# Recognition of pyridoxamine 5'-phosphate oxidase by a nanobody

A surface that mixes hydrocarbon with polar groups poses a chemical problem: covering the hydrocarbon is favorable, but any polar group stripped of water along the way needs a new partner. This site on pyridoxamine 5'-phosphate oxidase from Aquificota is such a surface, with largely nonpolar loops beside helices that carry charged side chains.

Target sequence: MLPKELFDLMRELSIFPAVLATVDAGGDMHQTFITWLYPIEQNLIRMALSSNSKSAQNMIQTQKASLFFFAPNTAIACYGSVRLVKERIESVKFPVNVFEMEVQKVENCLFPGGTVLGVVPFMHTGNLQKAAELDSLVLEALKG

Starting nanobody sequence: EVQLVESGGGLVQAGGSLRLSCVASGITSRYYQMAWYRQPPGNERDWVATIVFEVPVYADSVKGRFTVSRDNAKNTLYLQMNSLEPEDTATYYCWDYKRIIWGQGTLVTVSS

Modelled complex:
Amino acid sequence: MLPKELFDLMRELSIFPAVLATVDAGGDMHQTFITWLYPIEQNLIRMALSSNSKSAQNMIQTQKASLFFFAPNTAIACYGSVRLVKERIESVKFPVNVFEMEVQKVENCLFPGGTVLGVVPFMHTGNLQKAAELDSLVLEALKG
Amino acid sequence: EVQLVESGGGLVQAGGSLRLSCVASGITSRYYQMAWYRQPPGNERDWVATIVFEVPVYADSVKGRFTVSRDNAKNTLYLQMNSLEPEDTATYYCWDYKRIIWGQGTLVTVSS
């Protein structure tokens, strides 16, 4: 299960920077940066990403994923099974899939003698108003 | 209703300093992204500075002269403006990423 402190922090933020790892049927690994994450429960995480992304195609094909999180005093990997729960978000003008990961394993990756000081700081560089509005629409879709 | 209220604007001579405040109603977290923008007379709104968590980021035109900070206990965002120049004349707005709201602005006029 997700640590309680991380779970609470993820639910407080509108977006949460993380690394998503997926694998195709041939066993080739893929990693990408994502921000549209919301934990429904400590063992249940929803994520959103473009339906034409390699990560979405991999998750449809192999139903496996890993998420890596950085937060204060935290570096953890979550592994689990994923399922497609929405093919699109109707309030969003382009195709976005919503997946749900059931967390099956949590690995503490923080080694002795070091710590993480915070969440990865992230900001939008384009139209900030439109970006914030999009993030809000996606977050609402992840919650419902 | 959540509101942002800017204050601290006024008339100042070139080379002077001002400190702007933006008081937010409601609960804010040190993890919120907040920003300052400015709109010069007859121009579009320009980004000035952002604070993400405790990490400040500045536009090149103000770097070294302006400092963004916040006091989470008071739900207040600050912009310390030093070495002001006439081109800094603008209405200054604060912005809250999570709530997607702007303040009403505070006017800064820098005279020669």

The site draws on the target's stretch from Leu9 to Ile15, its loop from Val119 to His124, and a helix that includes Leu128 to Ser136. Numbering is sequential along each chain and follows no antibody scheme. All structures and binding effects here are computational predictions, not experimental measurements. Each round tests a mutation against the parent sequence, the best design up to that point.

## Round 1: Y32Q

When Y32Q is introduced into the starting nanobody, predicted binding improves. Both tyrosine and glutamine at this CDR1 position only graze target Glu12, and binder Tyr97 stops packing against target Asp135, so the contacts do not explain the gain. The mutation is carried forward.

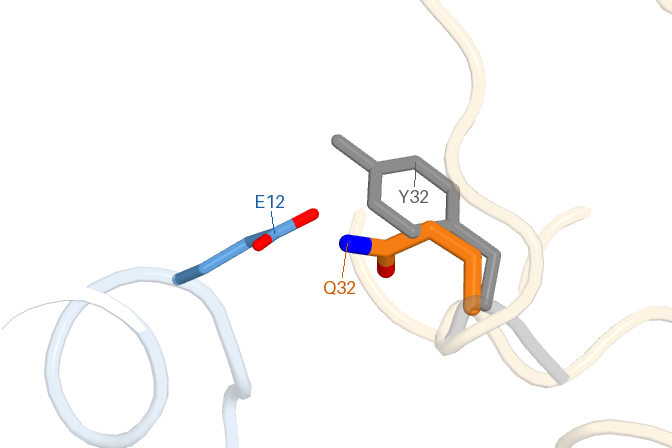
Y32Q beside target Glu12, with the old side chain in gray, the new one in orange and the target in blue. Here and below, any dashes link polar atoms that lie close in one sampled model; some don't hold up in repeat predictions, and the text doesn't count them.

## Round 2: V55Q

The sequence containing V55Q is predicted to bind more loosely than the parent sequence. Either side chain at this CDR2 position rests on target Pro121, while binder Trp102 loses its packing against target Gln129. A proline ring offers an amide no hydrogen bond, so the compact, nonpolar valine is probably the better match. Val55 stays.

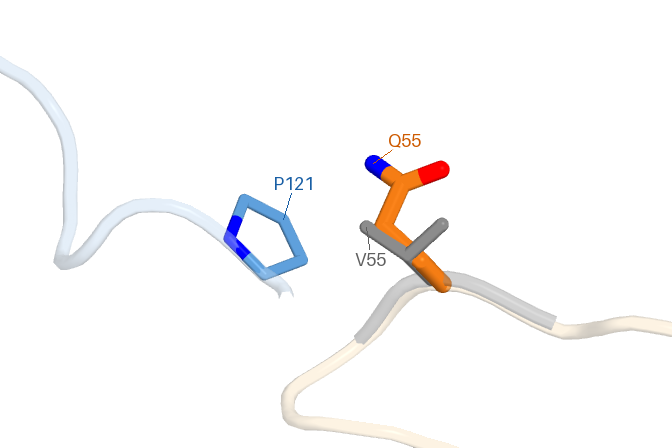
V55Q beside target Pro121.

## Round 3: Q33N

For the Q33N variant, we would expect weaker binding than for the parent sequence. Gln33 in CDR1 lightly brushes target Phe122, Met123 and Leu128, whereas asparagine brushes only Phe122. The amide is preserved on a side chain one methylene shorter, which suggests that reach matters. Gln33 is retained.

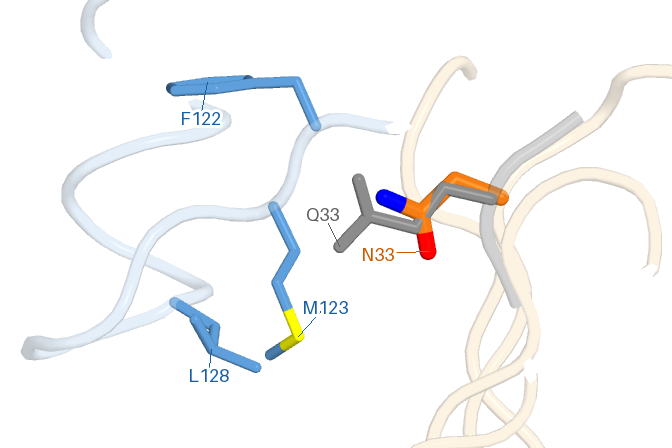
Q33N with target Phe122, Met123 and Leu128.

## Round 4: Y97V

Y97V greatly weakens predicted binding. Tyr97 in CDR3 lies against target His124 and Ala132, and forms hydrogen bonds with His124, Asp135 and the Ala132 backbone. Valine, short and without a hydroxyl, keeps only a glancing contact with Ala132.

Binder Gln33 gains a hydrogen bond to the target's Phe122 backbone, and binder Val52 meets target Met123, but these apparently cannot compensate. Tyr97 stays.

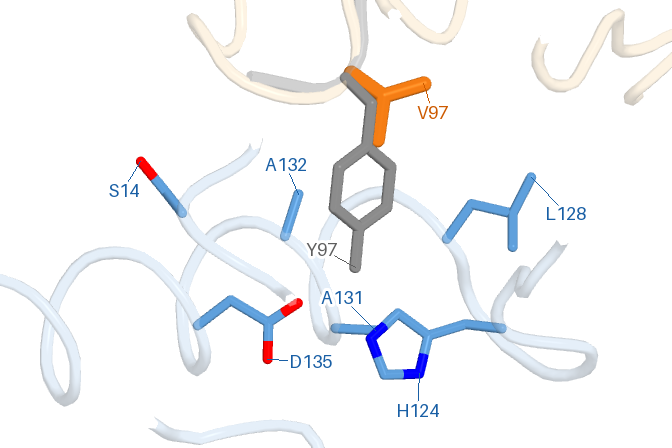
Y97V among target Ser14, His124, Leu128, Ala131, Ala132 and Asp135.

## Round 5: Y31L

Were the binder to take on Y31L, the expected result would be an improvement in binding. Tyr31 in CDR1 sits against target Leu9 and Leu13, whereas leucine finds no consistent partner.

The gain may come from its neighbors. Binder Ser29 gives up its hydrogen bond to target Glu12, and binder Arg30 engages that glutamate through a salt bridge, packing and a hydrogen bond from its own backbone. Leu31 joins Gln32 in the parent sequence.

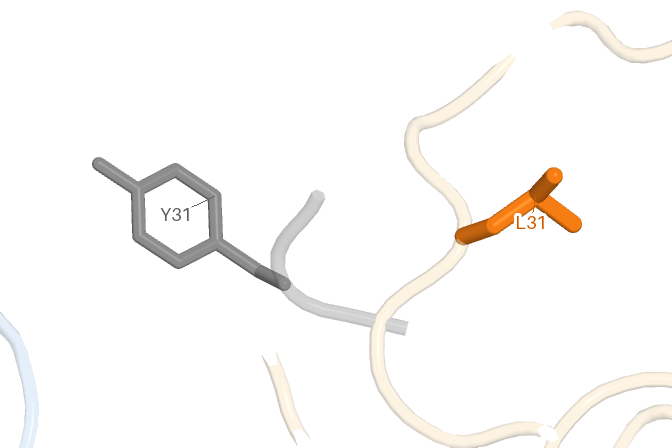
Y31L, with the earlier binder superimposed on the new pose and no target residue near enough to show.

## Round 6: Q33F

When Q33F is introduced into the parent sequence, modelled binding declines. Gln33 skims target Ile15, Phe122, Met123 and Leu128. Phenylalanine settles more firmly against Ile15 and Met123, but binder Gln32 loses its own packing on target Ile15. Together with the asparagine result, this suggests a need for glutamine's combination of length, flexibility and polarity. The mutation is set aside.

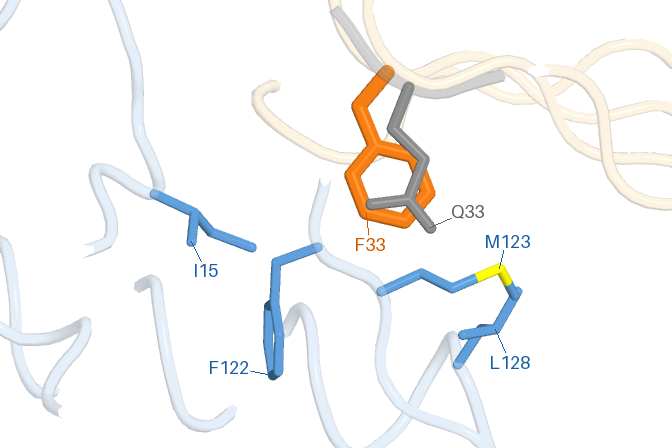
Q33F with target Ile15, Phe122, Met123 and Leu128.

## Round 7: E54D

The sequence containing E54D is predicted to bind about as tightly as the parent sequence. Neither acid at this CDR2 position makes lasting contact with the target, so shortening the side chain while keeping its charge plausibly changes little. Glu54 remains.

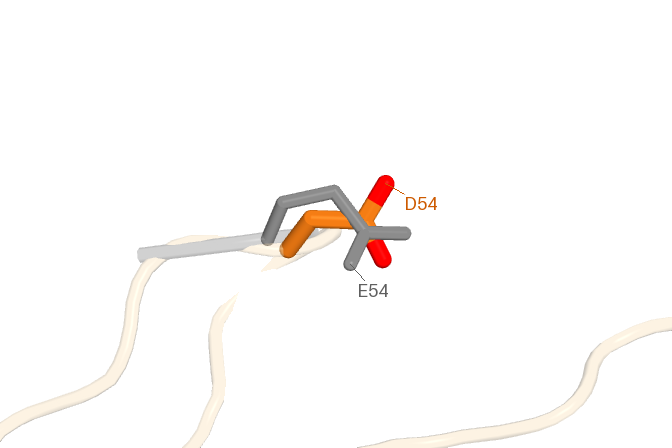
E54D, with no target residue near enough to show.

## Round 8: S29I

For the S29I variant, we would expect stronger binding than for the parent sequence. Ser29 in CDR1 touches target Glu12, while isoleucine has no persistent target contact.

Again the surrounding contacts shift. Binder Arg30 loses its interactions with target Glu12, including the salt bridge. In exchange, binder Leu31 packs against target Glu12 and Leu13, and binder Gln32 forms a hydrogen bond to the Glu12 backbone. The benefit therefore seems indirect, perhaps arising from a better seating of CDR1. Ile29 is carried forward.

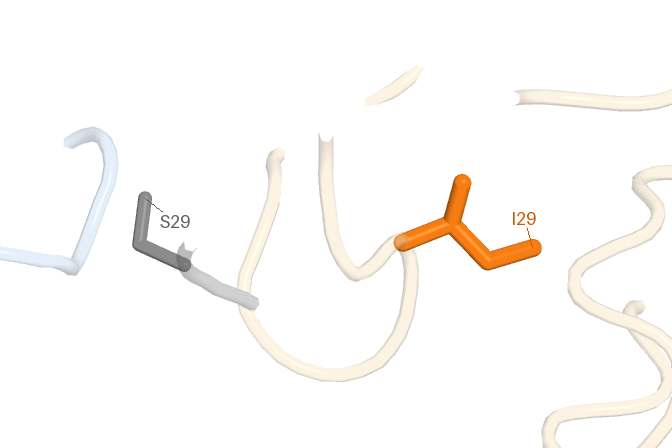
S29I, with the earlier binder superimposed on the new pose and no target residue near enough to show.

## Round 9: Y97F

Y97F weakens computed binding. In the current parent sequence, Tyr97 nestles against target Ile15, Ala131, Ala132 and Asp135, with hydrogen bonds to Asp135 and the backbones of Ala131 and Ala132. Phenylalanine preserves the packing and adds target His124, but the hydrogen bonds disappear.

This mutation removes only the hydroxyl. Its penalty is milder than valine's, suggesting that ring and hydroxyl each contribute. Tyr97 is kept.

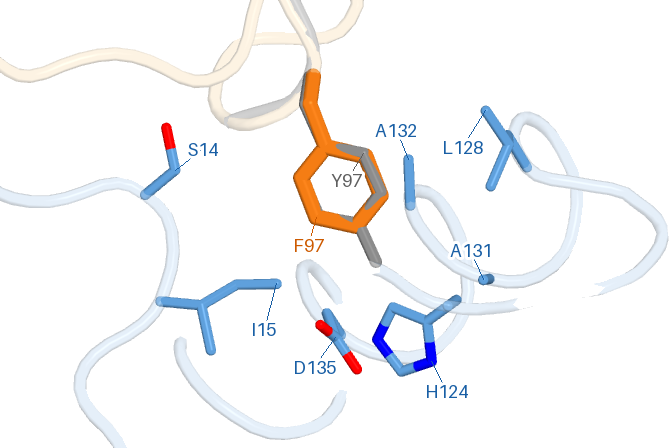
Y97F among target Ser14, Ile15, His124, Leu128, Ala131, Ala132 and Asp135.

## Round 10: Q32Y

Were the binder to take on Q32Y, restoring the starting residue, the predicted result would be weaker binding. Gln32 now forms hydrogen bonds with target Ser14 and the Glu12 backbone. Tyrosine packs against Glu12 and hydrogen-bonds to it, but misses Ser14.

Nearby, binder Leu31 loses target Leu13, and binder Gln33 loses its hydrogen bonds to target Ser14 and Phe122. The slimmer glutamine appears to support a polar network that the ring disturbs, and it stays.

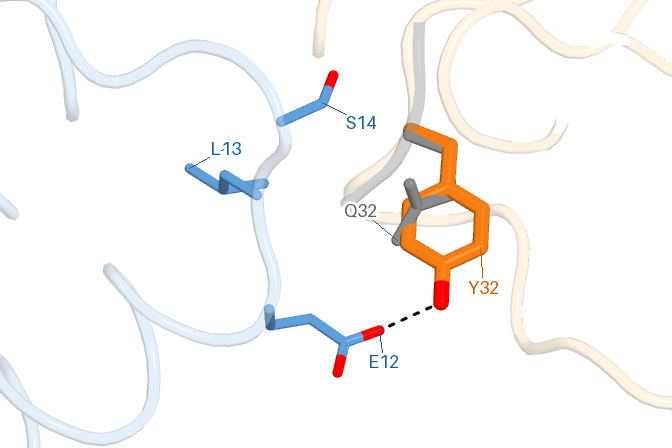
Q32Y with target Glu12, Leu13 and Ser14.

## Round 11: W95L

When W95L is introduced into the parent sequence, predicted binding declines sharply. Trp95 in CDR3 spreads across Leu128, Gln129 and Ala132 of the target helix. The leucine variant cannot be placed reliably on the target, so its contacts are unknown. Hydrophobicity alone seems insufficient to replace the broad indole, and Trp95 is retained.

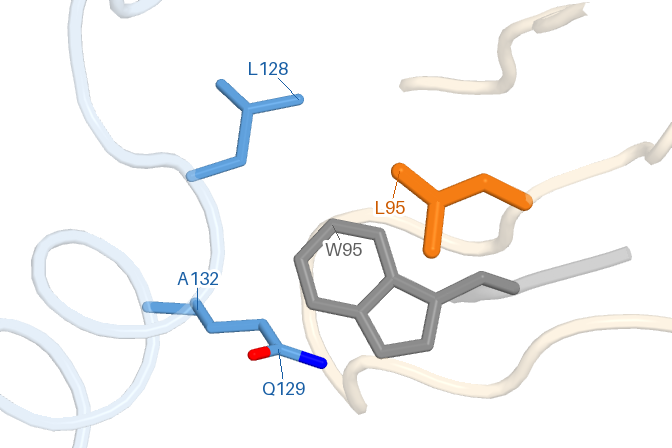
W95L with target Leu128, Gln129 and Ala132.

## Round 12: W95N

The sequence containing W95N is predicted to bind far more loosely. A small amide replaces the ring that covers target Leu128, Gln129 and Ala132, and again no trustworthy bound arrangement emerges. Since nonpolar and polar replacements both fare badly, tryptophan's size and flat shape probably anchor the binder. The parent sequence is unchanged.

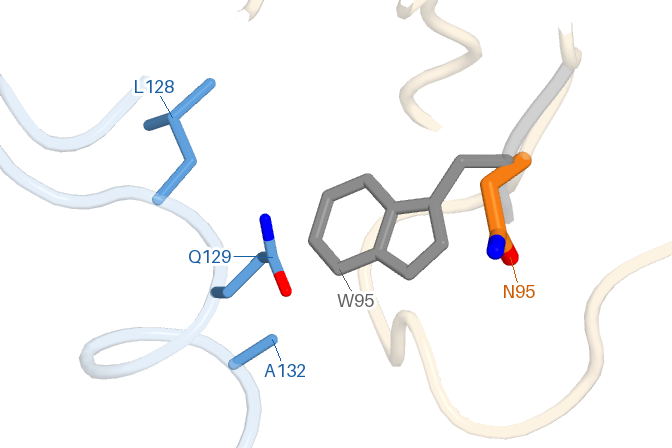
W95N, with the variant superimposed on the earlier design's pose beside target Leu128, Gln129 and Ala132.

## Round 13: L31Y

For the L31Y variant, another return to a starting residue, we would expect weaker binding than for the parent sequence. Leu31 contacts target Glu12 and Leu13, whereas tyrosine contacts Leu9 and Leu13.

Binder Tyr97 gains a hydrogen bond to target His124, but binder Gln33 loses its bond to the target's Phe122 backbone and binder Phe53 comes away from target Pro121. The larger ring may fit locally at the expense of the wider interface. Leu31 stays.

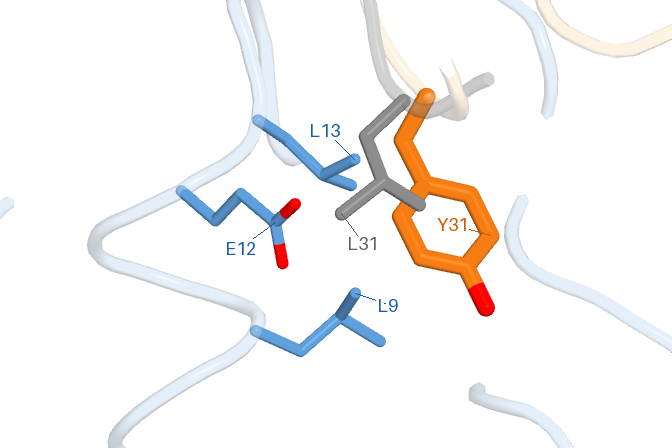
L31Y with target Leu9, Glu12 and Leu13.

## Round 14: Y97E

Y97E severely weakens predicted binding. Glutamate keeps the contact with target Ile15 and hydrogen-bonds to target Ser14, but it gives up tyrosine's hold on the helix and brings a negative charge close to target Asp135.

Binder Gln32 and Gln33 lose their hydrogen bonds to Ser14, and Gln32 also loses its bond to the target's Glu12 backbone. Repulsion and these losses likely outweigh new hydrogen bonds from binder Trp95 and Trp102 to target Gln129. The mutation is dropped.

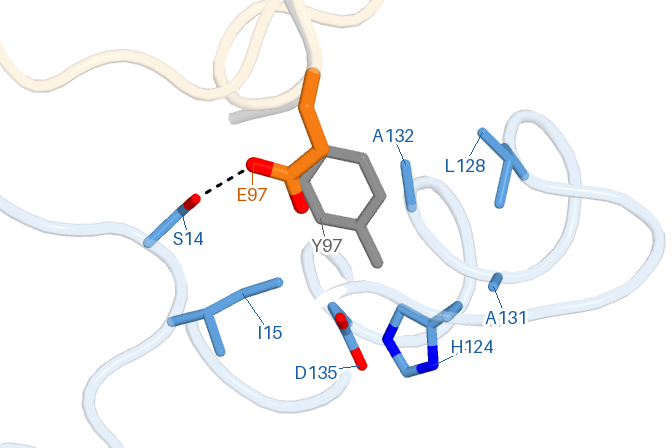
Y97E among target Ser14, Ile15, His124, Leu128, Ala131, Ala132 and Asp135.

## Round 15: T28I

Were the binder to take on T28I, we would expect essentially no change in binding. Thr28 in CDR1 has no stable partner, and isoleucine only grazes target Glu12. A hydrogen bond appears between binder Tyr97 and target His124, as does a salt bridge between binder Arg99 and target Glu12, yet these additions bring no clear gain. Thr28 remains.

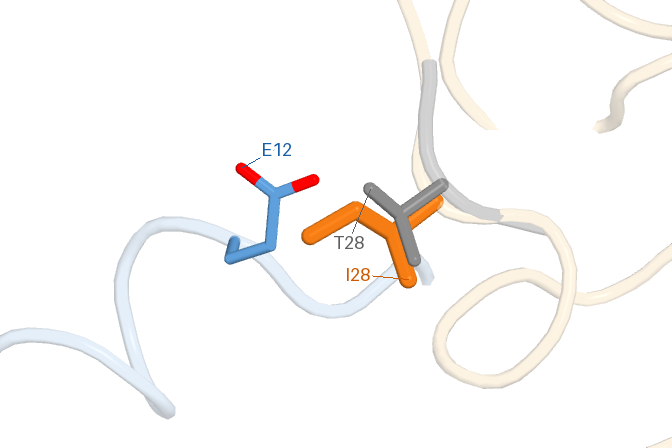
T28I beside target Glu12.

## Round 16: K98L

When K98L is introduced into the parent sequence, modelled binding falls steeply. Lys98 in CDR3 lies against target Ser14 and hydrogen-bonds to the backbone of target Arg11, Glu12 and Leu13. Here a helix gives way to a loop, a setting where exposed carbonyls suit an ammonium group.

With leucine, the binder adopts a different pose, in which Leu98 contacts target Leu13, Pro17 and Val119 and pairs backbone to backbone with Ser14. Its side chain cannot donate hydrogen bonds, so the shift suggests that lysine helps fix the binder's orientation. Lys98 is kept.

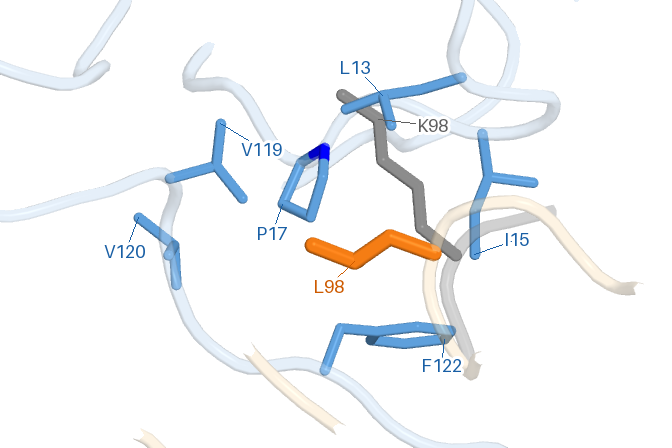
K98L, with the earlier binder superimposed on the new pose near target Leu13, Ile15, Pro17, Val119, Val120 and Phe122.

## The design with S29I, Y31L and Y32Q

The best design overall is the parent sequence established in round 8, whose mutations all lie in CDR1. It is predicted to bind far better than the starting nanobody, and its interface is modelled with confidence.

Final sequence: EVQLVESGGGLVQAGGSLRLSCVASGITIRLQQMAWYRQPPGNERDWVATIVFEVPVYADSVKGRFTVSRDNAKNTLYLQMNSLEPEDTATYYCWDYKRIIWGQGTLVTVSS

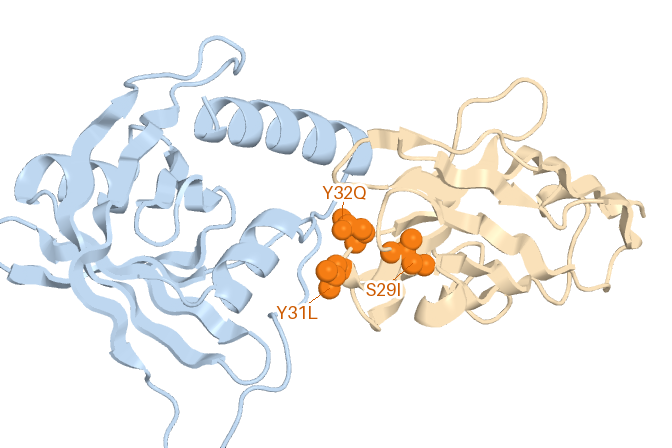
The final complex, with the target in pale blue, the binder in pale orange and the side chains changed by S29I, Y31L and Y32Q as orange spheres.

## What this target wants from a binder

The predictions favor an interface anchored by CDR3: a broad indole at binder position 95 against the target helix, a tyrosine at 97 that both packs and hydrogen-bonds around target Ala132 and Asp135, and a lysine at 98 to meet the target backbone from Arg11 to Leu13.

In CDR1, they favor glutamines at 32 and 33, which pair with target Ser14 and the backbones of Glu12 and Phe122. Leucine is preferred to tyrosine at 31, and isoleucine to serine at 29, apparently in part for their effects on neighboring residues.

Over target Pro121, the predictions favor nonpolar valine over glutamine at binder position 55. Binder Thr50, Val52, Phe53 and Val57 also cover that loop, and Tyr37, Trp47, Ile100 and Trp102 line the target helix, though no mutation tests them. Binder positions 28 and 54 tolerate the changes tried.

The predictions argue most strongly against shrinking binder Trp95, putting a small or acidic residue at 97, and replacing Lys98 with a hydrocarbon side chain. They also disfavor removing the Tyr97 hydroxyl, shortening Gln33, and placing aromatic rings at positions 31 to 33, even where a ring finds packing of its own.